Mutating a nanobody against a Peptoniphilus glutaredoxin domain

The starting design is a 126-residue nanobody that sits against a helix, a strand and nearby loops of its target, a glutaredoxin domain-containing protein from Peptoniphilus. All structures here are predicted, and every binding outcome is computed from them rather than measured.

Target sequence: MIKLFISSLCPDCPAALDYVKKHGIKVQIIDITSSMKALKFYLKYRDRHPYFKSIKREGKVGVPLFMIDNGRRFYTLEEFSRL

Starting nanobody: QVQLQESGGGLVQAGGSLRLSCAASGSISRGNLMGWYRQAPGKEREFVAGIFRGGGAGYADSVKGRFTISRDNAKNTVYLQMNSLKPEDTAVYYCAVYDYDPYGGIIDVSQIKVYWGQGTQVTVSS

The predicted pose of the binder on its target:
Amino acid sequence: MIKLFISSLCPDCPAALDYVKKHGIKVQIIDITSSMKALKFYLKYRDRHPYFKSIKREGKVGVPLFMIDNGRRFYTLEEFSRL
Amino acid sequence: QVQLQESGGGLVQAGGSLRLSCAASGSISRGNLMGWYRQAPGKEREFVAGIFRGGGAGYADSVKGRFTISRDNAKNTVYLQMNSLKPEDTAVYYCAVYDYDPYGGIIDVSQIKVYWGQGTQVTVSS
């Protein structure tokens, strides 16, 4: 199962939505700026998972982000598009 | 249902500017993402720019720095200011609205309704 984390304030996120609709990618979308529930769900991974070490060090939020199988793999849009 | 009305296309010389508008009417839930796409003869339709209701705006690399997208949420209208136009920008420009409710929790992409306009021709002569 693929989840796509986005923010409605994020300039790179429109391209991610275009990509998944254009290519018929089966994803669940989570907009982390739409509710505290969505944000807390994202932060559960962002705060703990090693993938985010450099993202946190650089002060970045980390979206748009594809998550496979509840944290087994993470991809940026660029990385996901090359699969 | 939903109707999208584009306007503002036309013929312009290279280096010129145009402003496209797209008003959405009908039964739109939130219109969370509005955007512009273009299709040149013999090419696939490509993403140009998109803007969320919350203000996050993104652009294709080919138009960054030259095009600016904006929206008026009260009017359900999206705009594309196109500056420093090049002959390569010649295309039919389509407005699109991605409509979904993000506050319902996790949203399956199949629940996003996408509406398209009829297109407006932009021709940039050298």

Numbering is sequential along each chain and follows no antibody scheme. The binder's Leu33 (CDR1), Phe47 (framework) and Phe52 (CDR2) gather around Pro14 and Leu17 of the target helix, while framework Tyr37 hydrogen-bonds to target Asp18. In CDR2, Gly56 and Gly58 bond backbone to backbone with target Ser8 and Pro11. CDR3 contacts target Lys21, pairs with the target main chain at Val27 and Ile29, and reaches target Ser34. Each step mutates the baseline, the best design so far.

Step 1. If G58V is introduced into the binder, predicted binding weakens greatly. Gly58 bonds to the backbone of target Pro11, and the valine variant cannot be placed reliably on the target. A branched side chain may not fit where the main chains approach so closely. The baseline stands.

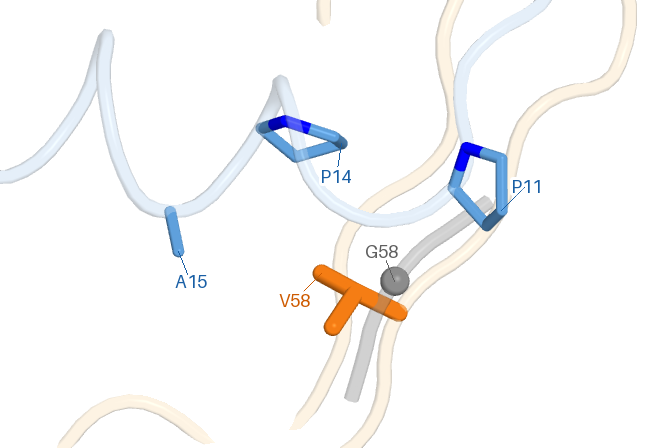
G58V near target Pro11, Pro14 and Ala15, with the old side chain gray, the new one orange and target residues blue. Here and below, any dashes link polar atoms that lie close in one sampled model; the text counts only contacts that most of the models share.

Step 2. The A57T variant shows reduced predicted binding and is dropped. Ala57 in CDR2 only grazes target Pro11 and Pro14. Threonine extends this faint contact to target Cys10 and Asp12 but forms no firm interaction, so its extra bulk may simply disturb the loop.

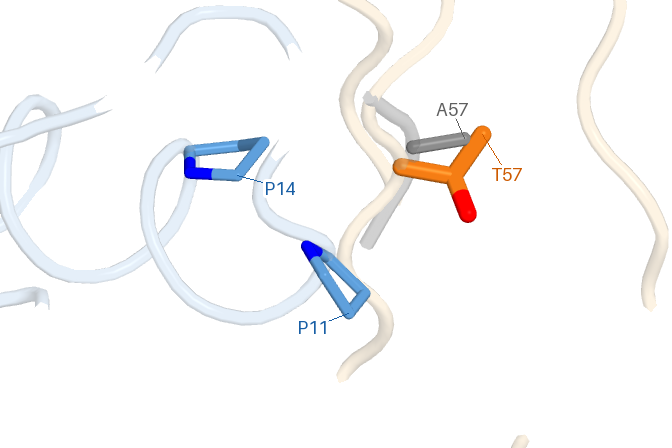
A57T beside target Pro11 and Pro14.

Step 3. The I106V variant's modelled grip is about as tight as before. Ile106 in CDR3 rests against Gln28 of the target strand, and valine contacts both Gln28 and Ile30. Either branched hydrophobic residue appears to suit this surface, and the baseline keeps isoleucine.

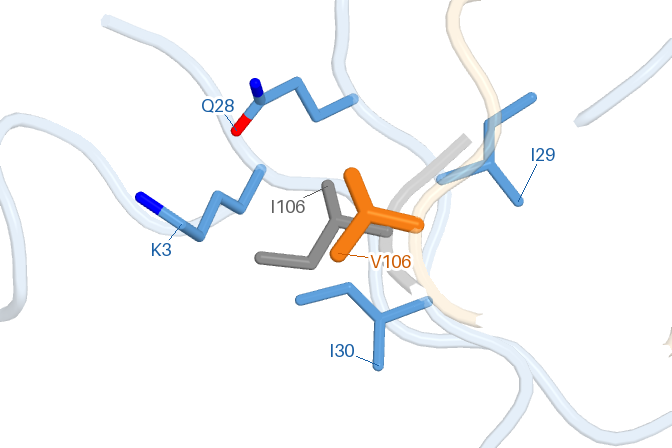
I106V with target Lys3, Gln28, Ile29 and Ile30.

Step 4. Y103D+I107V makes the nanobody a better predicted binder. In CDR3, Tyr103 leans on target Ser34, whereas Asp103 makes no lasting contact, and the backbone of binder Pro102 also loses its bond to Ser34. Val107 keeps the main-chain bond to target Ile29 and now packs against that residue too. A closer fit along the strand may outweigh the losses, although neither mutation is tested alone. Both enter the baseline.

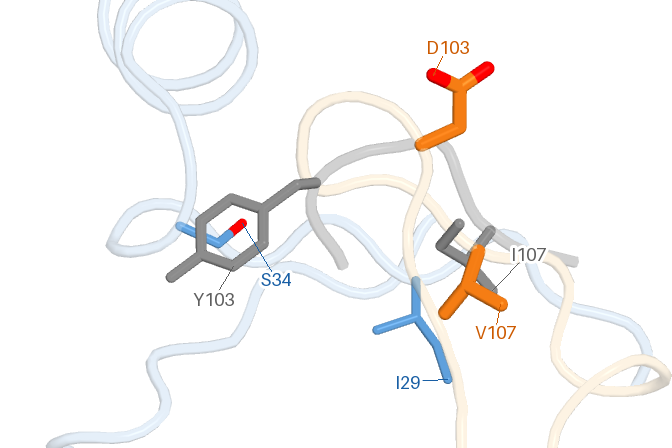
Y103D+I107V with target Ile29 and Ser34.

Step 5. If L33D is made, binding is expected to be far poorer. Leu33 covers target Pro14 and Leu17, and the aspartate variant has no dependable bound position. Burying a charge against this nonpolar patch probably costs hydration with nothing to repay it. Leucine stays.

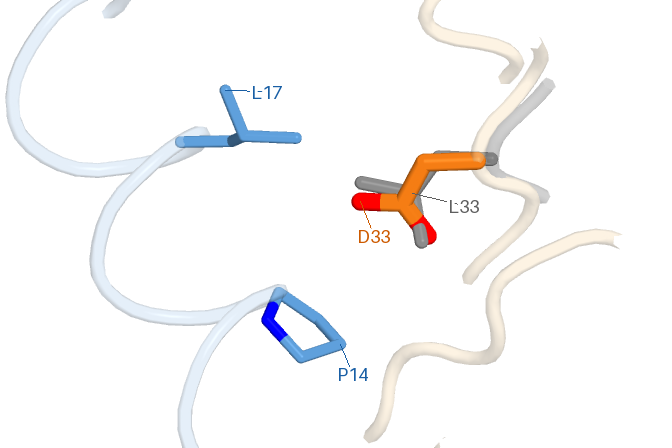
L33D facing target Pro14 and Leu17.

Step 6. The F52L+G56S+I106E mutations severely compromise predicted affinity and are discarded. In the baseline, Phe52 nestles among target Ile6, Ser8, Cys13, Pro14 and Leu17, Gly56 bonds to target Ser8, and Ile106 lies on target Gln28 and Ile30. The variant's placement is uncertain, and the loss cannot be assigned to any single mutation.

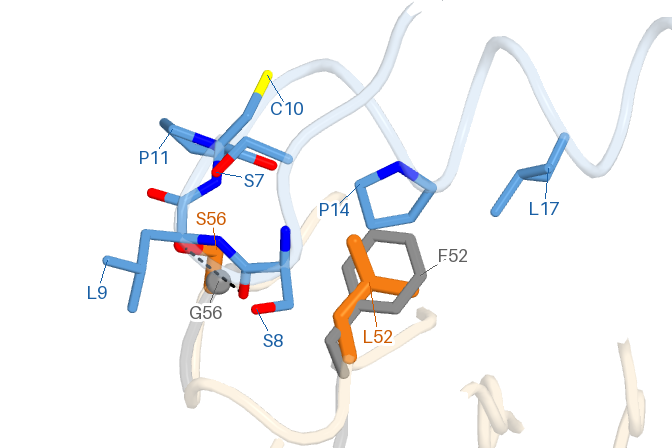
F52L and G56S near target Ser7 to Pro11, Pro14 and Leu17.

Step 7. If I28L is introduced, predicted binding stays about the same. Neither isoleucine nor leucine at this CDR1 position holds a contact with the target, which fits a neutral exchange between similar side chains. The baseline is unchanged.

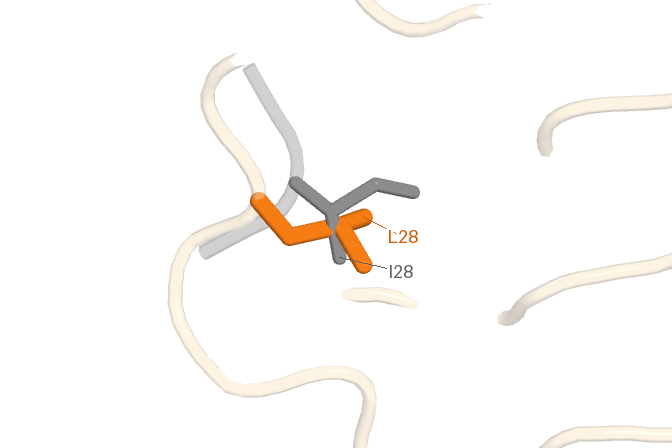
I28L, with no target residue close enough to draw.

Step 8. The G56L+G58S variant shows greatly reduced predicted binding and is set aside. The glycines it replaces supply the starting design's backbone bonds to target Ser8 and Pro11, and no convincing complex emerges without them. Side chains here may crowd the target loop or restrict the shape of CDR2.

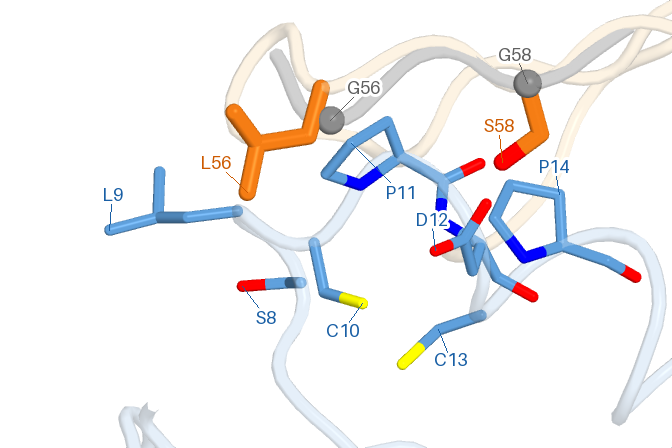
G56L+G58S laid onto the earlier design's pose, beside target Ser8 to Pro14.

Step 9. The L33I+G56S+G105D variant's modelled grip is far looser than before. In the baseline, Leu33 covers target Pro14 and Leu17, while Gly56 and CDR3's Gly105 bond to the backbones of target Ser8 and Asp31. Asp105 could repel target Asp31, but the variant's position is too uncertain to show which mutation matters. None is kept.

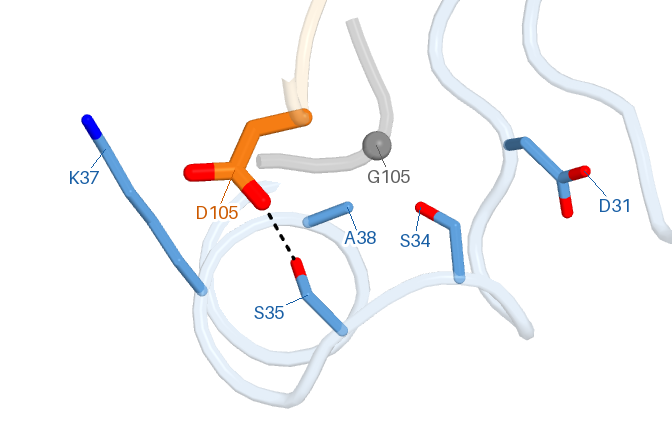
G105D near target Asp31, Ser34, Ser35, Lys37 and Ala38.

Step 10. F52W+G104S makes the nanobody a much worse predicted binder and is dropped. Trp52 retains target Ile6, Ser8 and Pro14 and bonds to the backbone of Cys10, but loses Cys13 and Leu17. Binder Leu33 also leaves target Leu17. Ser104 only brushes target Ser35, to which the Gly104 backbone bonds in the baseline, while binder Tyr100 gains a bond to target Asp31. The new hydrogen bonds apparently fail to repay the lost contacts.

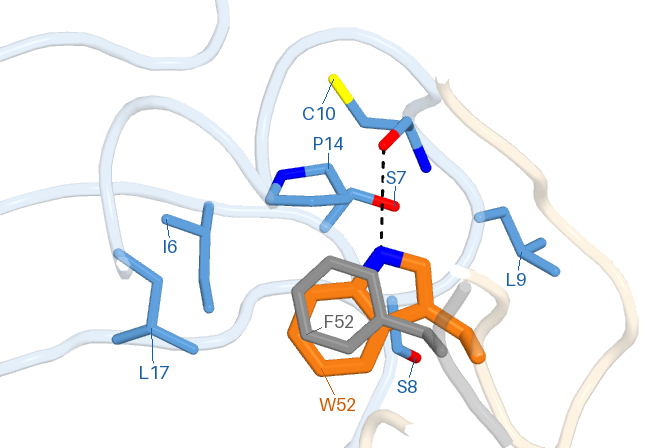
F52W among target Ile6 to Cys10, Pro14 and Leu17.

Step 11. If G54T+G56L+V107N is made, binding is expected to be much poorer. In the baseline, Gly54 skims target Ser8 and Leu9, Gly56 bonds to Ser8, and Val107 pairs with and packs against target Ile29. No trustworthy arrangement is found for the variant. Crowding in CDR2 and a polar side chain beside target Ile29 are both plausible causes. The baseline stands.

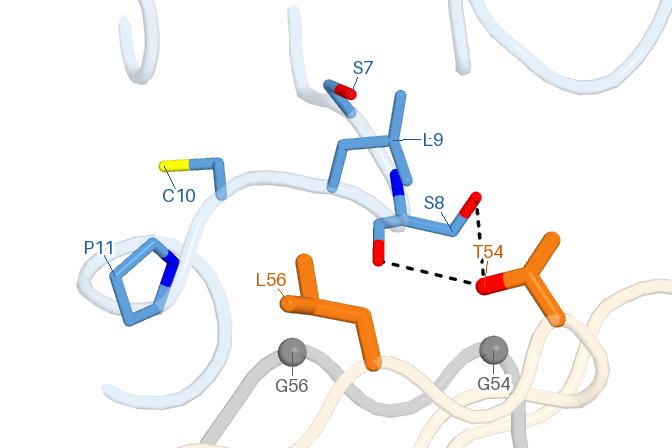
G54T and G56L beside target Ser7 to Pro11.

Step 12. The G56L+Y98V mutations sharply compromise computed affinity and are not kept. Gly56 bonds to target Ser8, and Tyr98 in CDR3 lies across target Leu17 and Lys21. The pair adds bulk at one site and removes it at the other, but the resulting complex is too uncertain to separate the effects.

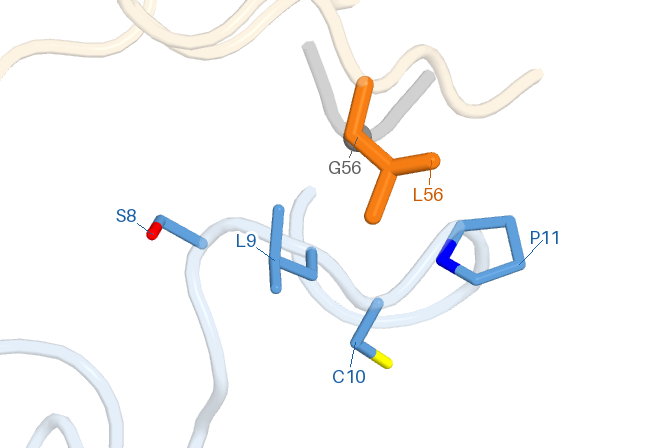
G56L beside target Ser8, Leu9, Cys10 and Pro11.

Step 13. If I28L+P102L+V114T is introduced, predicted binding improves. Leu28 remains away from the target. Leu102 lightly touches target Asp31 and Ser34, where proline has no stable contact, and Thr114 grazes target Lys21 as valine does. Elsewhere, binder Tyr98 gains a hydrogen bond to target Asp18, while the backbone of binder Val109 loses its bond to Lys21. Since I28L alone is neutral in step 7, the CDR3 mutations are the likelier contributors, perhaps by resettling the loop. All three enter the baseline.

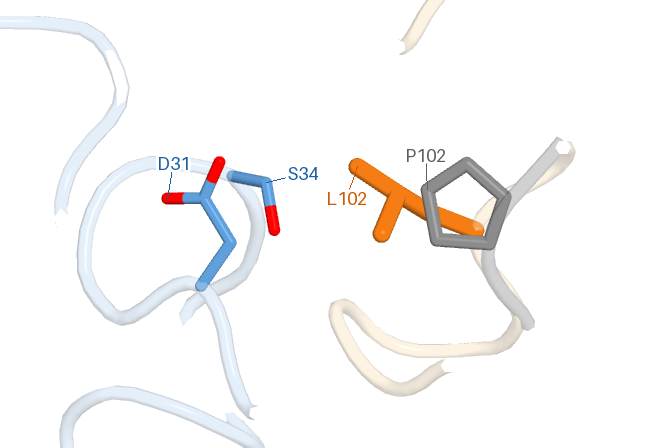
P102L with target Asp31 and Ser34.

Step 14. The F52S+Y98F+V109I variant shows far weaker predicted binding and is discarded. Serine removes the Phe52 ring from the target's hydrophobic patch, and phenylalanine lacks the Tyr98 hydroxyl suited to bonding with target Asp18. Isoleucine enlarges Val109, which already fits among target Val20, Lys21, Lys26, Val27 and Ile29. Any of these could contribute, and the new contacts cannot be modelled reliably.

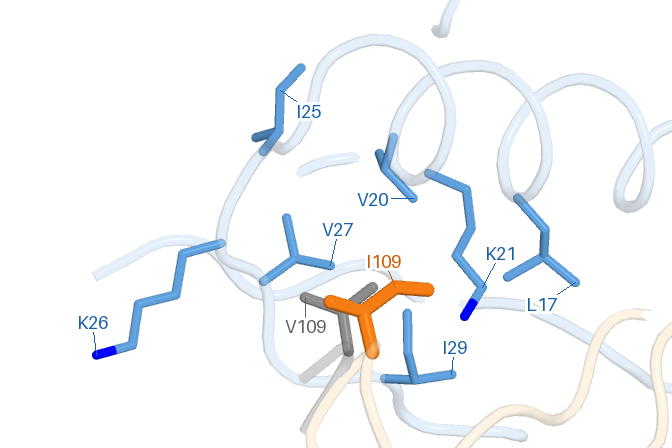
V109I among target Leu17, Val20, Lys21, Ile25, Lys26, Val27 and Ile29.

Step 15. The F52I+Y98L+I106V variant's modelled grip is looser than before. Ile52 keeps phenylalanine's contacts except target Ile6. Leu98 holds target Lys21 but loses Leu17 and Asp18, while Val106 preserves its strand contacts. Binder Gly55 gains a backbone bond to target Ser8 and binder Tyr100 meets target Leu17, but binder Val109 leaves Lys21. Given the neutral I106V of step 3, the loss of one or both aromatic rings is the likely cause. The baseline stands.

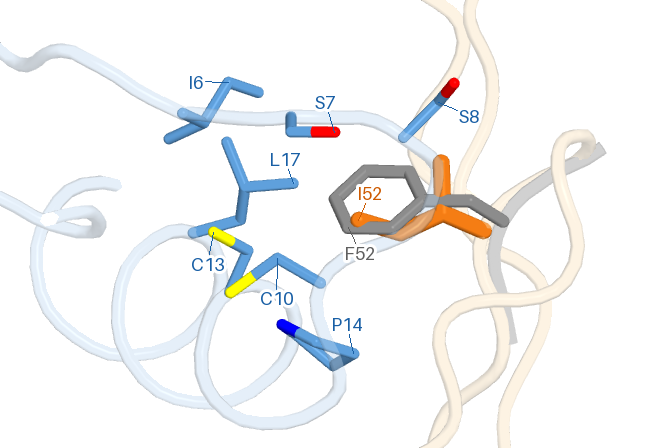
F52I near target Ile6, Ser8, Cys13, Pro14 and Leu17.

Step 16. G31Y makes the nanobody a better predicted binder. Gly31 in CDR1 has no persistent contact, whereas tyrosine reaches target Ser34 and rests against it. The ring probably helps by covering additional surface at the rim of the interface. G31Y joins the baseline.

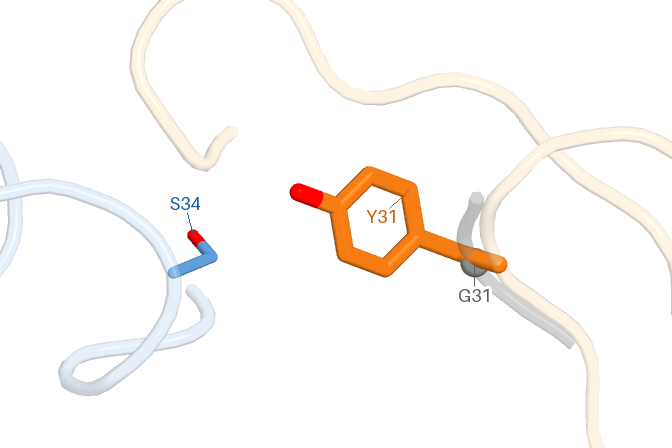
G31Y with target Ser34.

Step 17. If Y31T+G56D+G105N is made, binding is expected to be far poorer. Thr31 gives up target Ser34 and only skims Asp31. Asp56 trades the backbone bond with target Ser8 for contact with Pro11, and Asn105 trades the backbone bond with target Asp31 for a bond to Ser35 and contact with Lys37. Binder Tyr37 and Gly104 lose their bonds to target Asp18 and Ser35, and binder Phe52 leaves target Ile6. Binder Glu44 gains a salt bridge to target Lys22 and binder Thr114 a bond to target Lys21, which seem inadequate replacements. The variant is dropped.

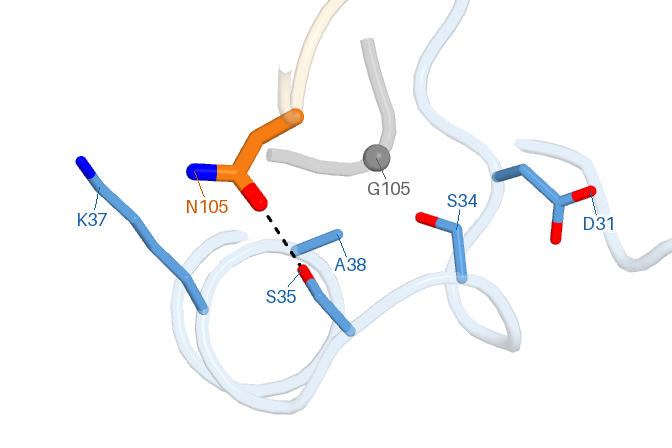
G105N near target Asp31, Ser34, Ser35, Lys37 and Ala38.

Step 18. The G105P mutation severely compromises predicted affinity and is not kept. Proline contacts target Lys37 and Ala38 but forfeits glycine's backbone bond to target Asp31. Binder Gly104 also loses its bond to target Ser35, and binder Val109 its contact with target Lys26. With a constrained backbone and no amide hydrogen, proline probably distorts this part of CDR3.

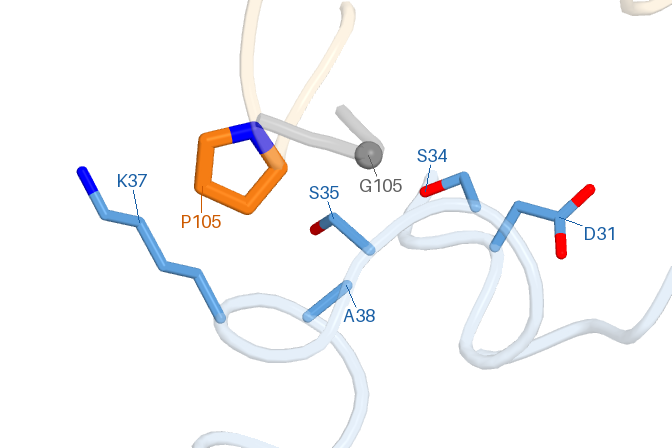
G105P near target Asp31, Ser34, Ser35, Lys37 and Ala38.

The best design overall is the baseline from step 16, carrying I28L+G31Y+P102L+Y103D+I107V+V114T. It is predicted to bind far better than the starting nanobody, and its interface is modelled with confidence.

Final nanobody: QVQLQESGGGLVQAGGSLRLSCAASGSLSRYNLMGWYRQAPGKEREFVAGIFRGGGAGYADSVKGRFTISRDNAKNTVYLQMNSLKPEDTAVYYCAVYDYDLDGGIVDVSQIKTYWGQGTQVTVSS

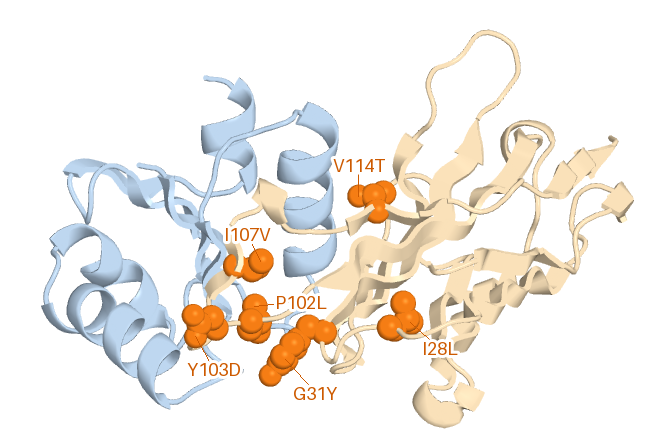
The final complex, with the target pale blue, the binder pale orange and the side chains that differ from the start as orange spheres.

Against the target helix, the predictions favor hydrophobic cover with hydrogen bonds alongside. Binder Leu33, Phe47, Phe52 and Tyr98 cover the patch around target Pro14 and Leu17, while binder Tyr37 and Tyr98 bond to target Asp18. Aspartate at binder position 33 is strongly disfavored. Every replacement of Phe52 or Tyr98 also fares worse, although always in company with other mutations.

Along target Val27 to Ile30, the predictions favor branched hydrophobic residues: isoleucine or valine at binder position 106, and the valines at 107 and 109, whose backbones pair with the target's. Binder Ile112 holds target Lys21. At the rim, binder Leu102 settles against target Asp31 in the final model, and tyrosine at binder position 31, against target Ser34, provides the only gain isolated to one mutation.

Where the binder's backbone meets the target's near Ser8, Pro11, Asp31 and Ser35, the predictions favor glycine. Single mutations support this at binder positions 58 and 105, and combined mutations suggest it at 56 and 104. Side chains are best avoided at these positions, since even the variants that gain new contacts are predicted to bind much more weakly.